Point mutations in a nanobody designed against a PemK/MazF family toxin

Target, a type II toxin-antitoxin system PemK/MazF family toxin from Actinocatenispora (possibly one domain): MTIGVIPRVGQTVYLGAEASPQFRARPIQLLITSPPQPSTIDAAEHRAAAEARWLLLTGWELDPRGQRVLHRTVSARAAGISILPDRT

Starting nanobody (VHH), numbered sequentially along the chain: QVQLQESGGGLVQAGDSLRLSCAASGRTSSISEMGWFRQAPGKEREFVAGILWSGGSTHYADFVKGRFTISRDNVKNTVYLQMNSLKPEDTAVYYCAAQVTDWGRDYPIEKHYWGQGTQVTVSS

Backbone model:
């Protein structure tokens, strides 16, 4: 398990409450398909941007069986992203 | 804050093609991804295809199997779904969707904005 490192394309991440409150009740796994990007938000209007480094993560949300359900982009705190071990 | 206008649906026969269009307006600079979902009678809405606003990479549900192509016109803020080799099982209401990051709370959430839907009916 790796925490606080920027994930690369092809890695799967776990996103729970530490990544964002939006995932507290329903954590997700995301298979990264594009390089993560810094969030392009105006910190003067949004205090959360001043309080944490946020990344835009793009990839396939996986169901509990590991099947791709939905391609999406989500915001997550960099420090709260857990990179899961590769399957080999 | 994002408005989506769909067009191009209709009644066709199996094997035919259709092209769906979706024009985005409003705060389009905040869109991260646009795409298409569909909902057939008695089924849940399902992802069909998506295109990233930055970089333009495309992603397809497995059932598409190369029959559909998503594309966009950067100038017009419009996405298209070219649907070839249509089958009766493709019959559904097709919805354009745009993902937008919303900072209305103390943390960002991605929300979907939806079009009104356009009916595609494929007769055998």
């Amino acid at each position: 398990m790796t925490i606080g490192v920027i994930p690369r394309v092809g890695q799967t991440v776990y996103l729970g409450a530490e990544a964002s409150p939006q995932f507290r009740a329903r954590p997700i796994q995301l298979l990264i398909t594009s390089p993560p990007q810094p969030s392009t938000i105006d910190a003067a209007e949004h205090r959360a941007a001043a309080e944490a480094r946020w990344l835009l993560l793009t990839g396939w949300e996986l169901d509990p069986r590991g099947q791709r359900v939905l391609h999406r982009t989500v915001s997550a705190r960099a420090a709260g992203i857990s990179i899961l071990p590769d399957r080999t | 804050q994002v408005q989506l206008q769909e067009s191009g649906g209709g009644l066709v026969q199996a094997g035919d093609s259709l092209r769906l269009s979706c024009a985005a307006s409003g705060r389009t600079s905040s869109i991260s991804e646009m795409g298409w979902f569909r909902q057939a009678p008695g089924k849940e809405r399902e992802f069909v295809a998506g295109i990233l606003w930055s970089g333009g990479s495309t992603h397809y549900a497995d059932f598409v199997k190369g029959r559909f192509t998503i594309s966009r016109d950067n100038v017009k803020n419009t996405v298209y779904l070219q649907m070839n080799s249509l089958k009766p099982e493709d019959t559904a209401v097709y919805y354009c969707a745009a993902q937008v990051t919303d900072w209305g709370r103390d943390y960002p959430i991605e929300k979907h904005y939806w079009g009104q839907g356009t009916q595609v009916t494929v007769s055998s």

The site centers on the target's strand residues W54 to W60 and V69 to S75, flanked by short helices and loops. Binder framework residues F37 and F47 rest on target L70, F47 also meets W60 and H71, and D62 forms a salt bridge with R68. The binder's CDR1 and CDR2 hydrogen-bond to target H71, while CDR3 spreads over Q22, W54 and T73 to S75.

Nothing here is measured: all structures and effects on binding are model predictions. Each round mutates the parent, meaning the best design so far. Mutated positions always belong to the binder.

Round 1. Q99E alters a CDR3 glutamine that hydrogen-bonds to the backbone of target T73. With Q99E present, the binder's hold is predicted to tighten. Glutamate keeps that bond and packs against target R72 and T73, and binder R105 gains a backbone hydrogen bond to target A48. A negative charge beside R72 plausibly helps, although no salt bridge appears. This variant becomes the parent.

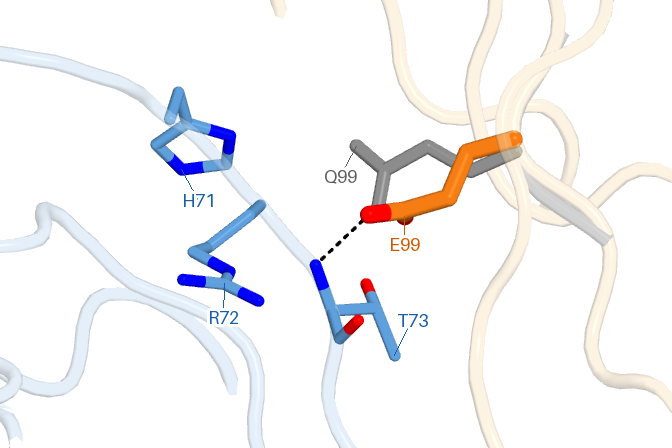
Q99E beside target H71, R72 and T73, with the old side chain gray, the new one orange and target residues blue. Here and below, any dashes link polar atoms that lie close in one sampled model; only those that persist from model to model count as bonds in the text.

Round 2. E110P replaces a CDR3 glutamate that lies along target T73 to S75 and hydrogen-bonds to Q22 and to the side chain and backbone of S75. The predicted outcome is a large loss of engagement. No reliable pose emerges. Proline lacks both a carboxylate and a backbone NH, so it probably cannot sustain this network. The parent is kept.

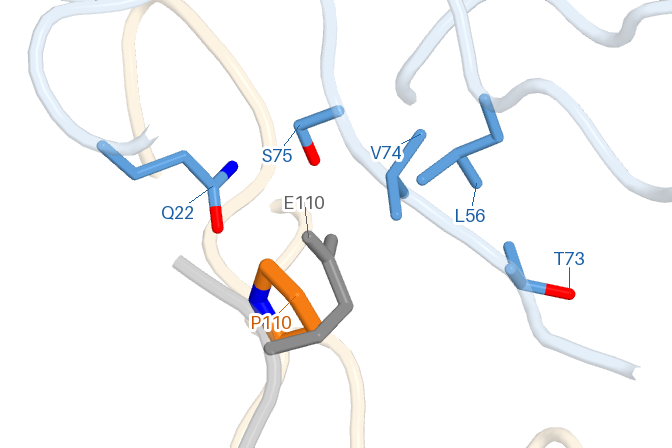
E110P overlaid on the parent's pose, near target Q22 and T73 to S75.

Round 3. T101I changes a CDR3 threonine that only grazes target L56 and S75. Relative to the parent, it weakens the modelled association. Isoleucine packs on L56 and T73, but binder W103 leaves target S39, and the backbone bonds from binder W103 and R105 to target H46 and A48 disappear. The added bulk seems to displace the loop, and the mutation is dropped.

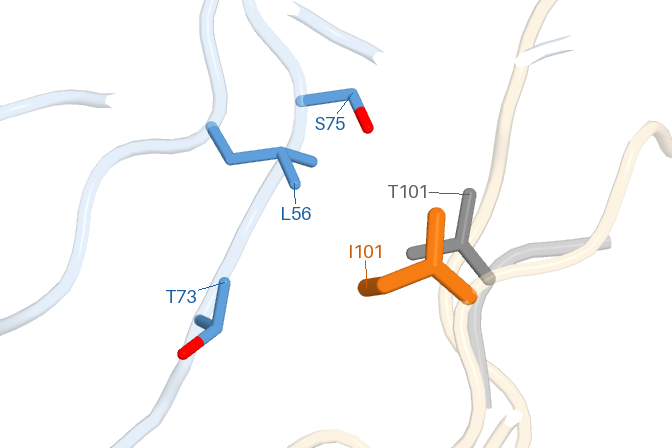
T101I with target L56, T73 and S75.

Round 4. Y107T exchanges a CDR3 tyrosine resting on target P21 and W54. With threonine here, the hold is expected to loosen greatly. The binder cannot be placed with confidence, perhaps because a short, branched side chain cannot fill the space of the ring. Y107 stays.

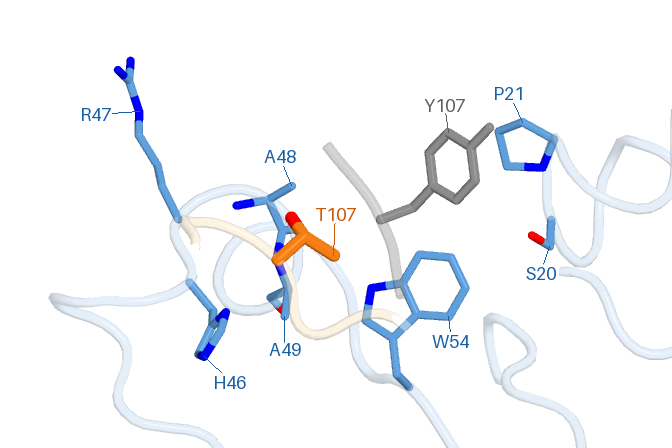
Y107T overlaid on the parent's pose, near target P21 and W54.

Round 5. E99D shortens the glutamate that packs on target R72 and T73 and bonds to the T73 backbone. The computed result is a large loss. Aspartate keeps the bond but not the packing. Binder E33 gains a hydrogen bond to T73, while L52 leaves target H71 and R105 loses its bond to A48. Charge alone appears insufficient without glutamate's reach, and E99 stays.

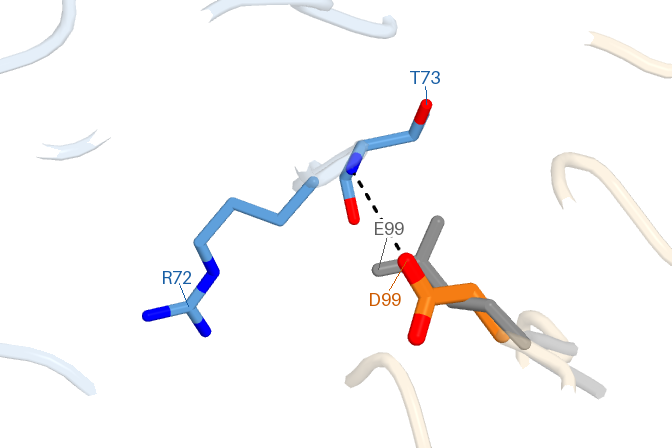
E99D with target R72 and T73.

Round 6. H112W replaces a CDR3 histidine that has no persistent contact with the target. Compared with the parent, it strengthens the predicted association. Tryptophan packs on target R72, although binder W103 loses its backbone bond to H46. A broad indole suits an arginine side chain, possibly through a cation-π interaction. The variant, carrying Q99E and H112W, becomes the parent.

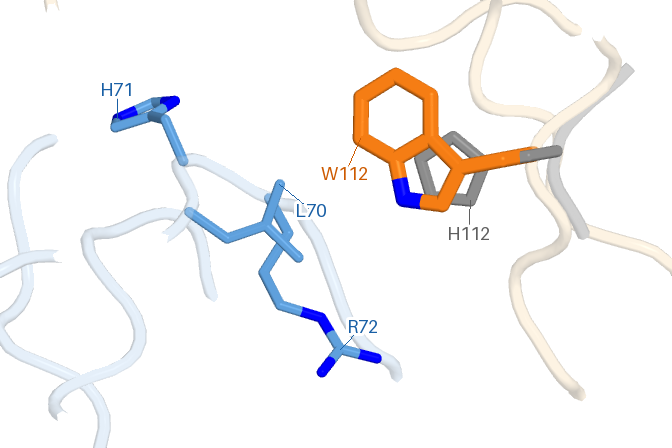
H112W with target L70, H71 and R72.

Round 7. H59L alters a CDR2 histidine that packs on target T33, W60 and H71 and hydrogen-bonds to H71. With leucine in place, the modelled hold loosens sharply. Only the H71 packing survives at this position. Binder S32 gains contact with T73, but E33, F37 and F47 lose packing on target H71, L70 and W60, respectively. The histidine, which is retained, probably helps seat this whole face.

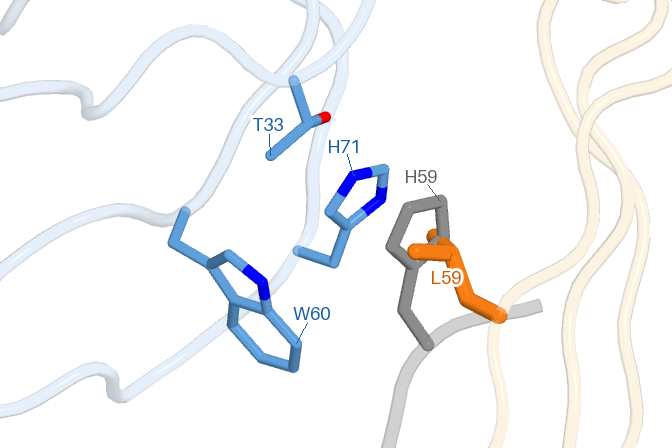
H59L with target T33, W60 and H71.

Round 8. E99Y puts an aromatic ring in place of the glutamate lying against target R72 and T73. The predicted effect on engagement is a large loss. Tyrosine packs on and hydrogen-bonds to R72 but gives up T73, and binder E110 also loses its T73 packing. The position seems to need a slender side chain that reaches both residues, so E99 remains.

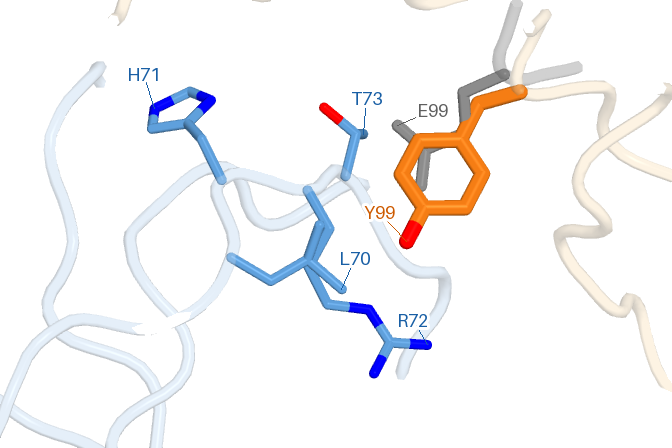
E99Y with target L70 to T73.

Round 9. Y107W enlarges the ring that touches target P21, Q22 and W54. Relative to the parent, the computed association weakens. Tryptophan keeps P21 and W54 but misses Q22, while binder S32 picks up T73. An aromatic ring apparently preserves the pose, but the larger one fits less well and is not adopted.

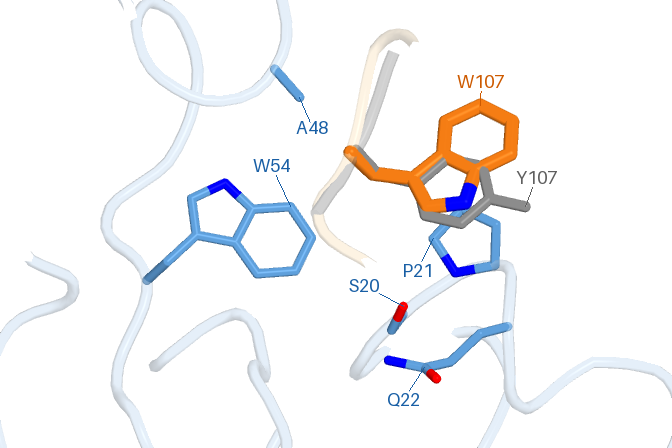
Y107W with target P21, Q22 and W54.

Round 10. W103Y changes the CDR3 tryptophan nestled among target S39, I41, H46, A48, A49 and W54. With tyrosine here, the hold is predicted to stay about the same. The new ring packs only on I41 and hydrogen-bonds to T40. That bond may offset the lost packing, though the contacts do not fully explain the tolerance. The parent stands.

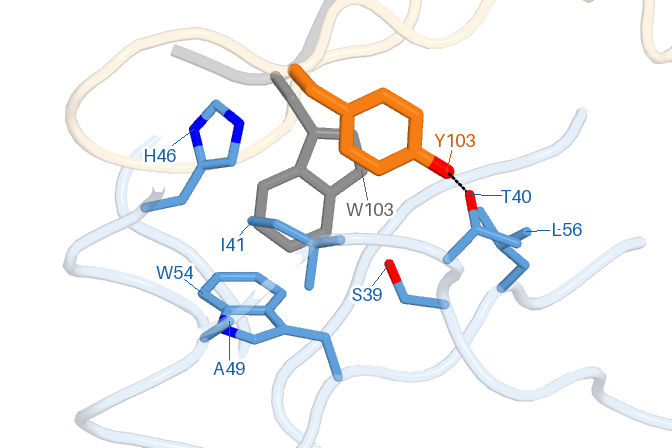
W103Y with target S39, T40, I41, H46, A49 and W54.

Round 11. S32I replaces a CDR1 serine that just brushes target T73. The modelled outcome is essentially no change. Isoleucine packs on T73, while binder W103 loses target W54. The gain and loss may cancel, and the mutation is not carried forward.

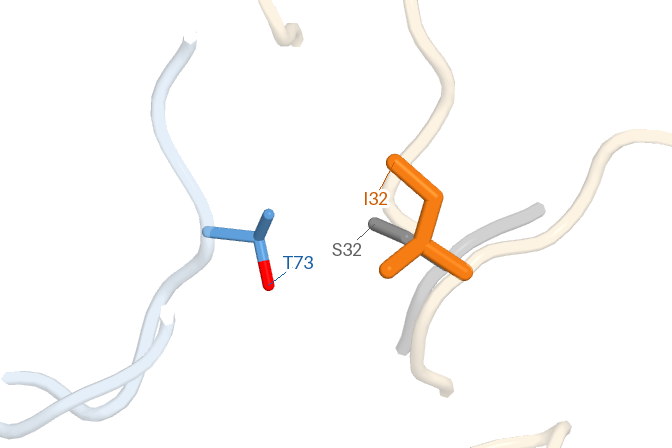
S32I beside target T73.

Round 12. H59D substitutes an acid for the histidine set against target T33, W60 and H71. It greatly weakens the predicted association. Aspartate hydrogen-bonds to T33 and H71 and packs on H71, but misses W60. Binder W103 regains its bond to H46, yet E33 and L52 lose packing on H71, and F47 on L70. Together with H59L, this suggests that both the ring and its polarity matter. H59 stays.

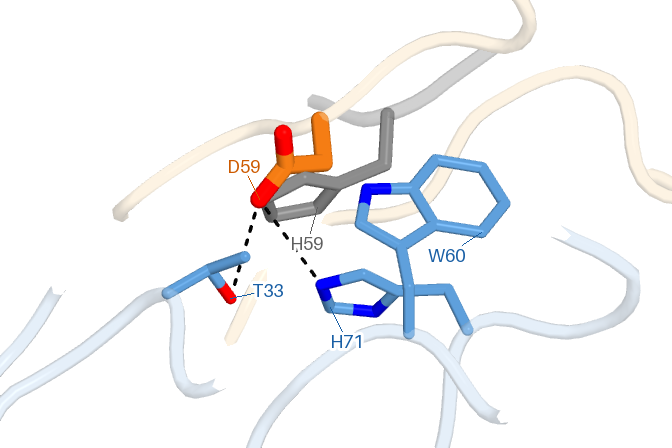
H59D with target T33, W60 and H71.

Round 13. P108I replaces a CDR3 proline lying against target W54 and S75. With this mutation, the hold is expected to loosen severely. No dependable pose is found. Proline probably fixes the bend of the loop while offering a compact surface to W54, which isoleucine may not reproduce. The parent is unchanged.

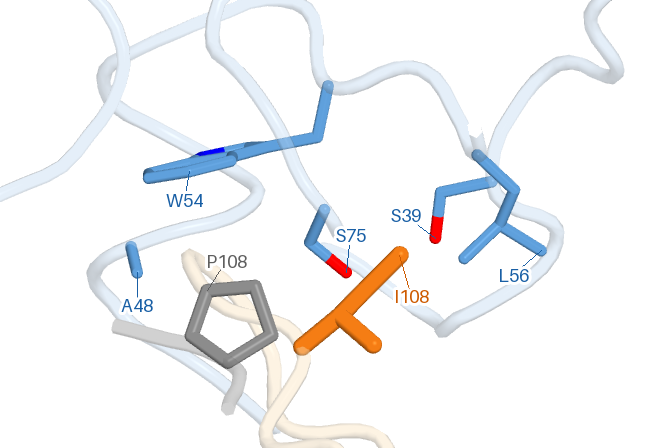
P108I overlaid on the parent's pose, near target W54, L56 and S75.

Round 14. D106E lengthens a CDR3 aspartate that forms a salt bridge with target R47. The computed engagement is about unchanged. Glutamate loses the bridge and only skims A48 and A49, suggesting that this ion pair, perhaps exposed to solvent, contributes little. D106 is kept.

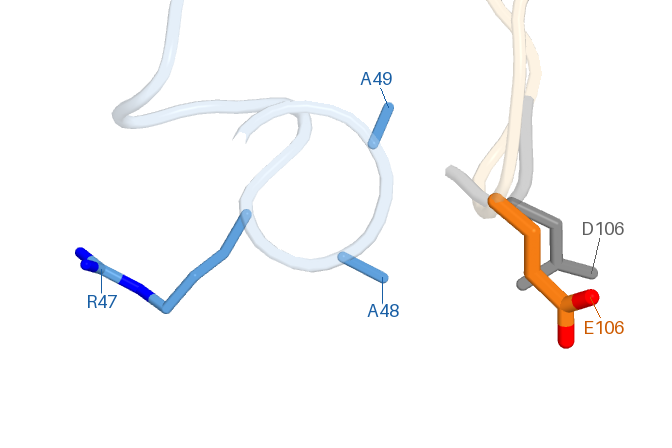
D106E with target R47, A48 and A49.

Round 15. Y107V places a small hydrophobic residue where tyrosine meets target P21, Q22 and W54. Against the parent, the predicted association is far weaker. Valine makes no lasting contact and the pose shifts, with binder L52 leaving target H71 and W103 leaving A49 and W54. As with threonine, the missing ring is the likely cause. Y107 remains.

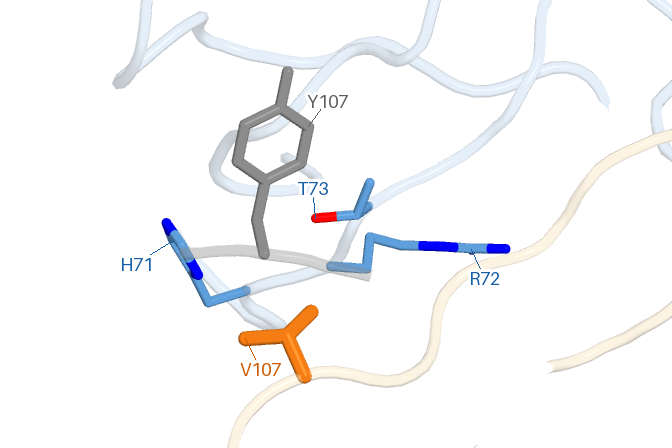
Y107V with the parent overlaid on the variant's pose, showing target H71, R72 and T73.

Round 16. L52W enlarges a CDR2 leucine that packs on target T58 and H71. With tryptophan present, the modelled hold is far looser. The binder has no trustworthy placement, plausibly because the indole is too large for the space beside these residues. The mutation is discarded.

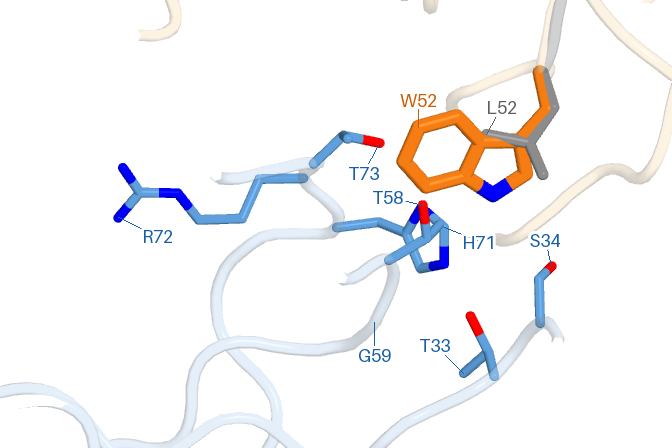
L52W overlaid on the parent's pose, near target T33, T58 and H71.

Round 17. S32R brings a long, charged side chain to the serine at the margin of target T73. The predicted outcome is no appreciable change. Arginine packs on L56 and T73 without forming a salt bridge. As with isoleucine, extra contact at this edge seems to add little, and S32 stays.

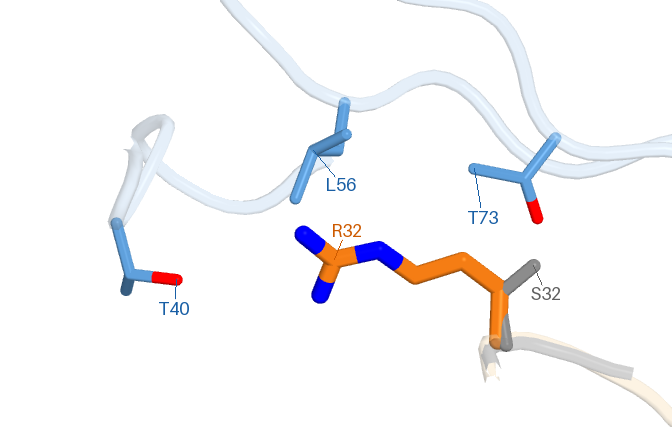
S32R with target T40, L56 and T73.

Round 18. L52F swaps the leucine against target T58 and H71 for phenylalanine. Relative to the parent, it weakens the computed association greatly. Again the pose is unresolved. Even this smaller ring appears too bulky or rigid for the space, and L52 is retained.

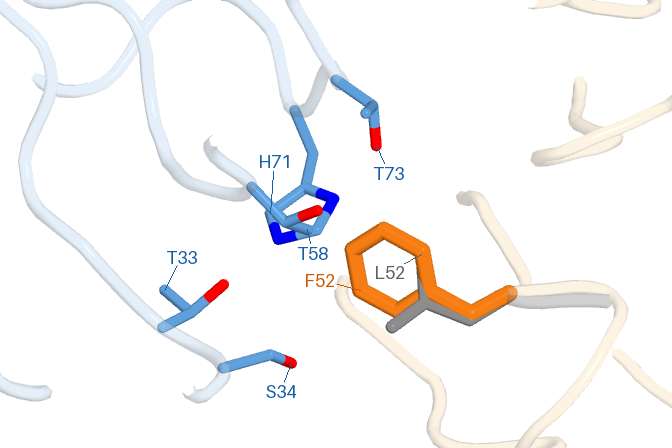
L52F overlaid on the parent's pose, near target T33, T58 and H71.

Round 19. I109M alters a CDR3 isoleucine that touches target Q22. With methionine here, the hold is expected to remain much the same. The Q22 contact persists, binder S32 gains T73, and W103 loses A49 and W54. Either aliphatic side chain seems adequate, and the parent is kept.

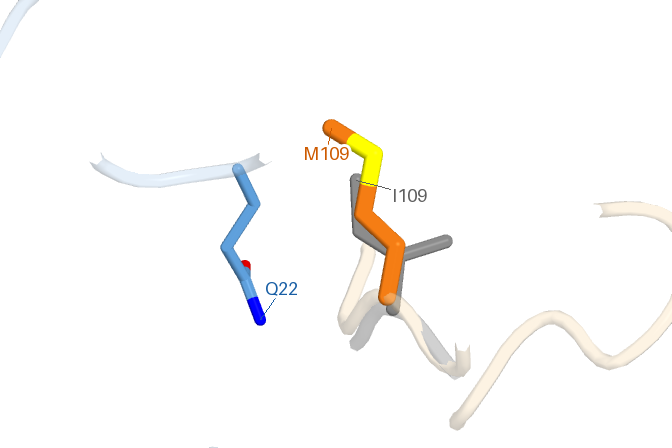
I109M beside target Q22.

The best design carries Q99E and H112W. It is predicted to bind far better than the starting nanobody, with a confidently modelled interface.

Final sequence: QVQLQESGGGLVQAGDSLRLSCAASGRTSSISEMGWFRQAPGKEREFVAGILWSGGSTHYADFVKGRFTISRDNVKNTVYLQMNSLKPEDTAVYYCAAEVTDWGRDYPIEKWYWGQGTQVTVSS

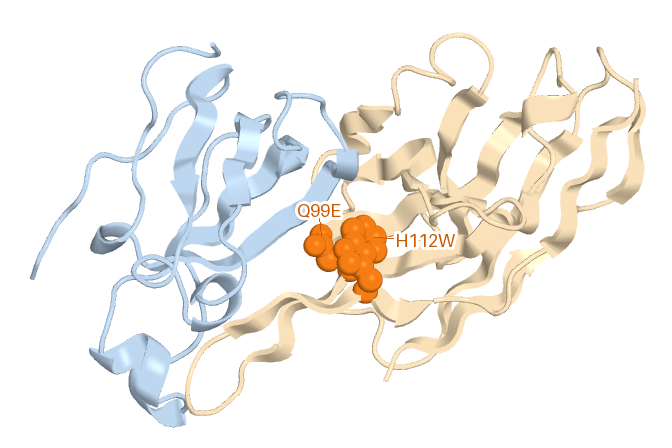
The final complex, with the target pale blue, the binder pale orange and side chains that differ from the start as orange spheres.

The predictions favor a binder that follows the target's H71 to S75 strand closely. Target R72 is best met by glutamate at binder position 99, which also holds the T73 backbone, and by tryptophan at 112. Target H71 favors the polar ring of H59 and the modest bulk of L52, while S75 suits the hydrogen bonding of E110. The target's P21, Q22 and W54 patch favors tyrosine at 107, with proline at 108. Binder E33, F37, F47 and D62 also contact the target but are untested. Positions 32, 103, 106 and 109 tolerate the substitutions tried, without predicted gain.

The predictions argue against aromatic rings at 52, leucine or aspartate at 59, a shorter or bulkier residue at 99, isoleucine at 101, small side chains or tryptophan at 107, replacing P108, and proline at 110. In these models, a new contact is of little use if it unsettles the packing around it.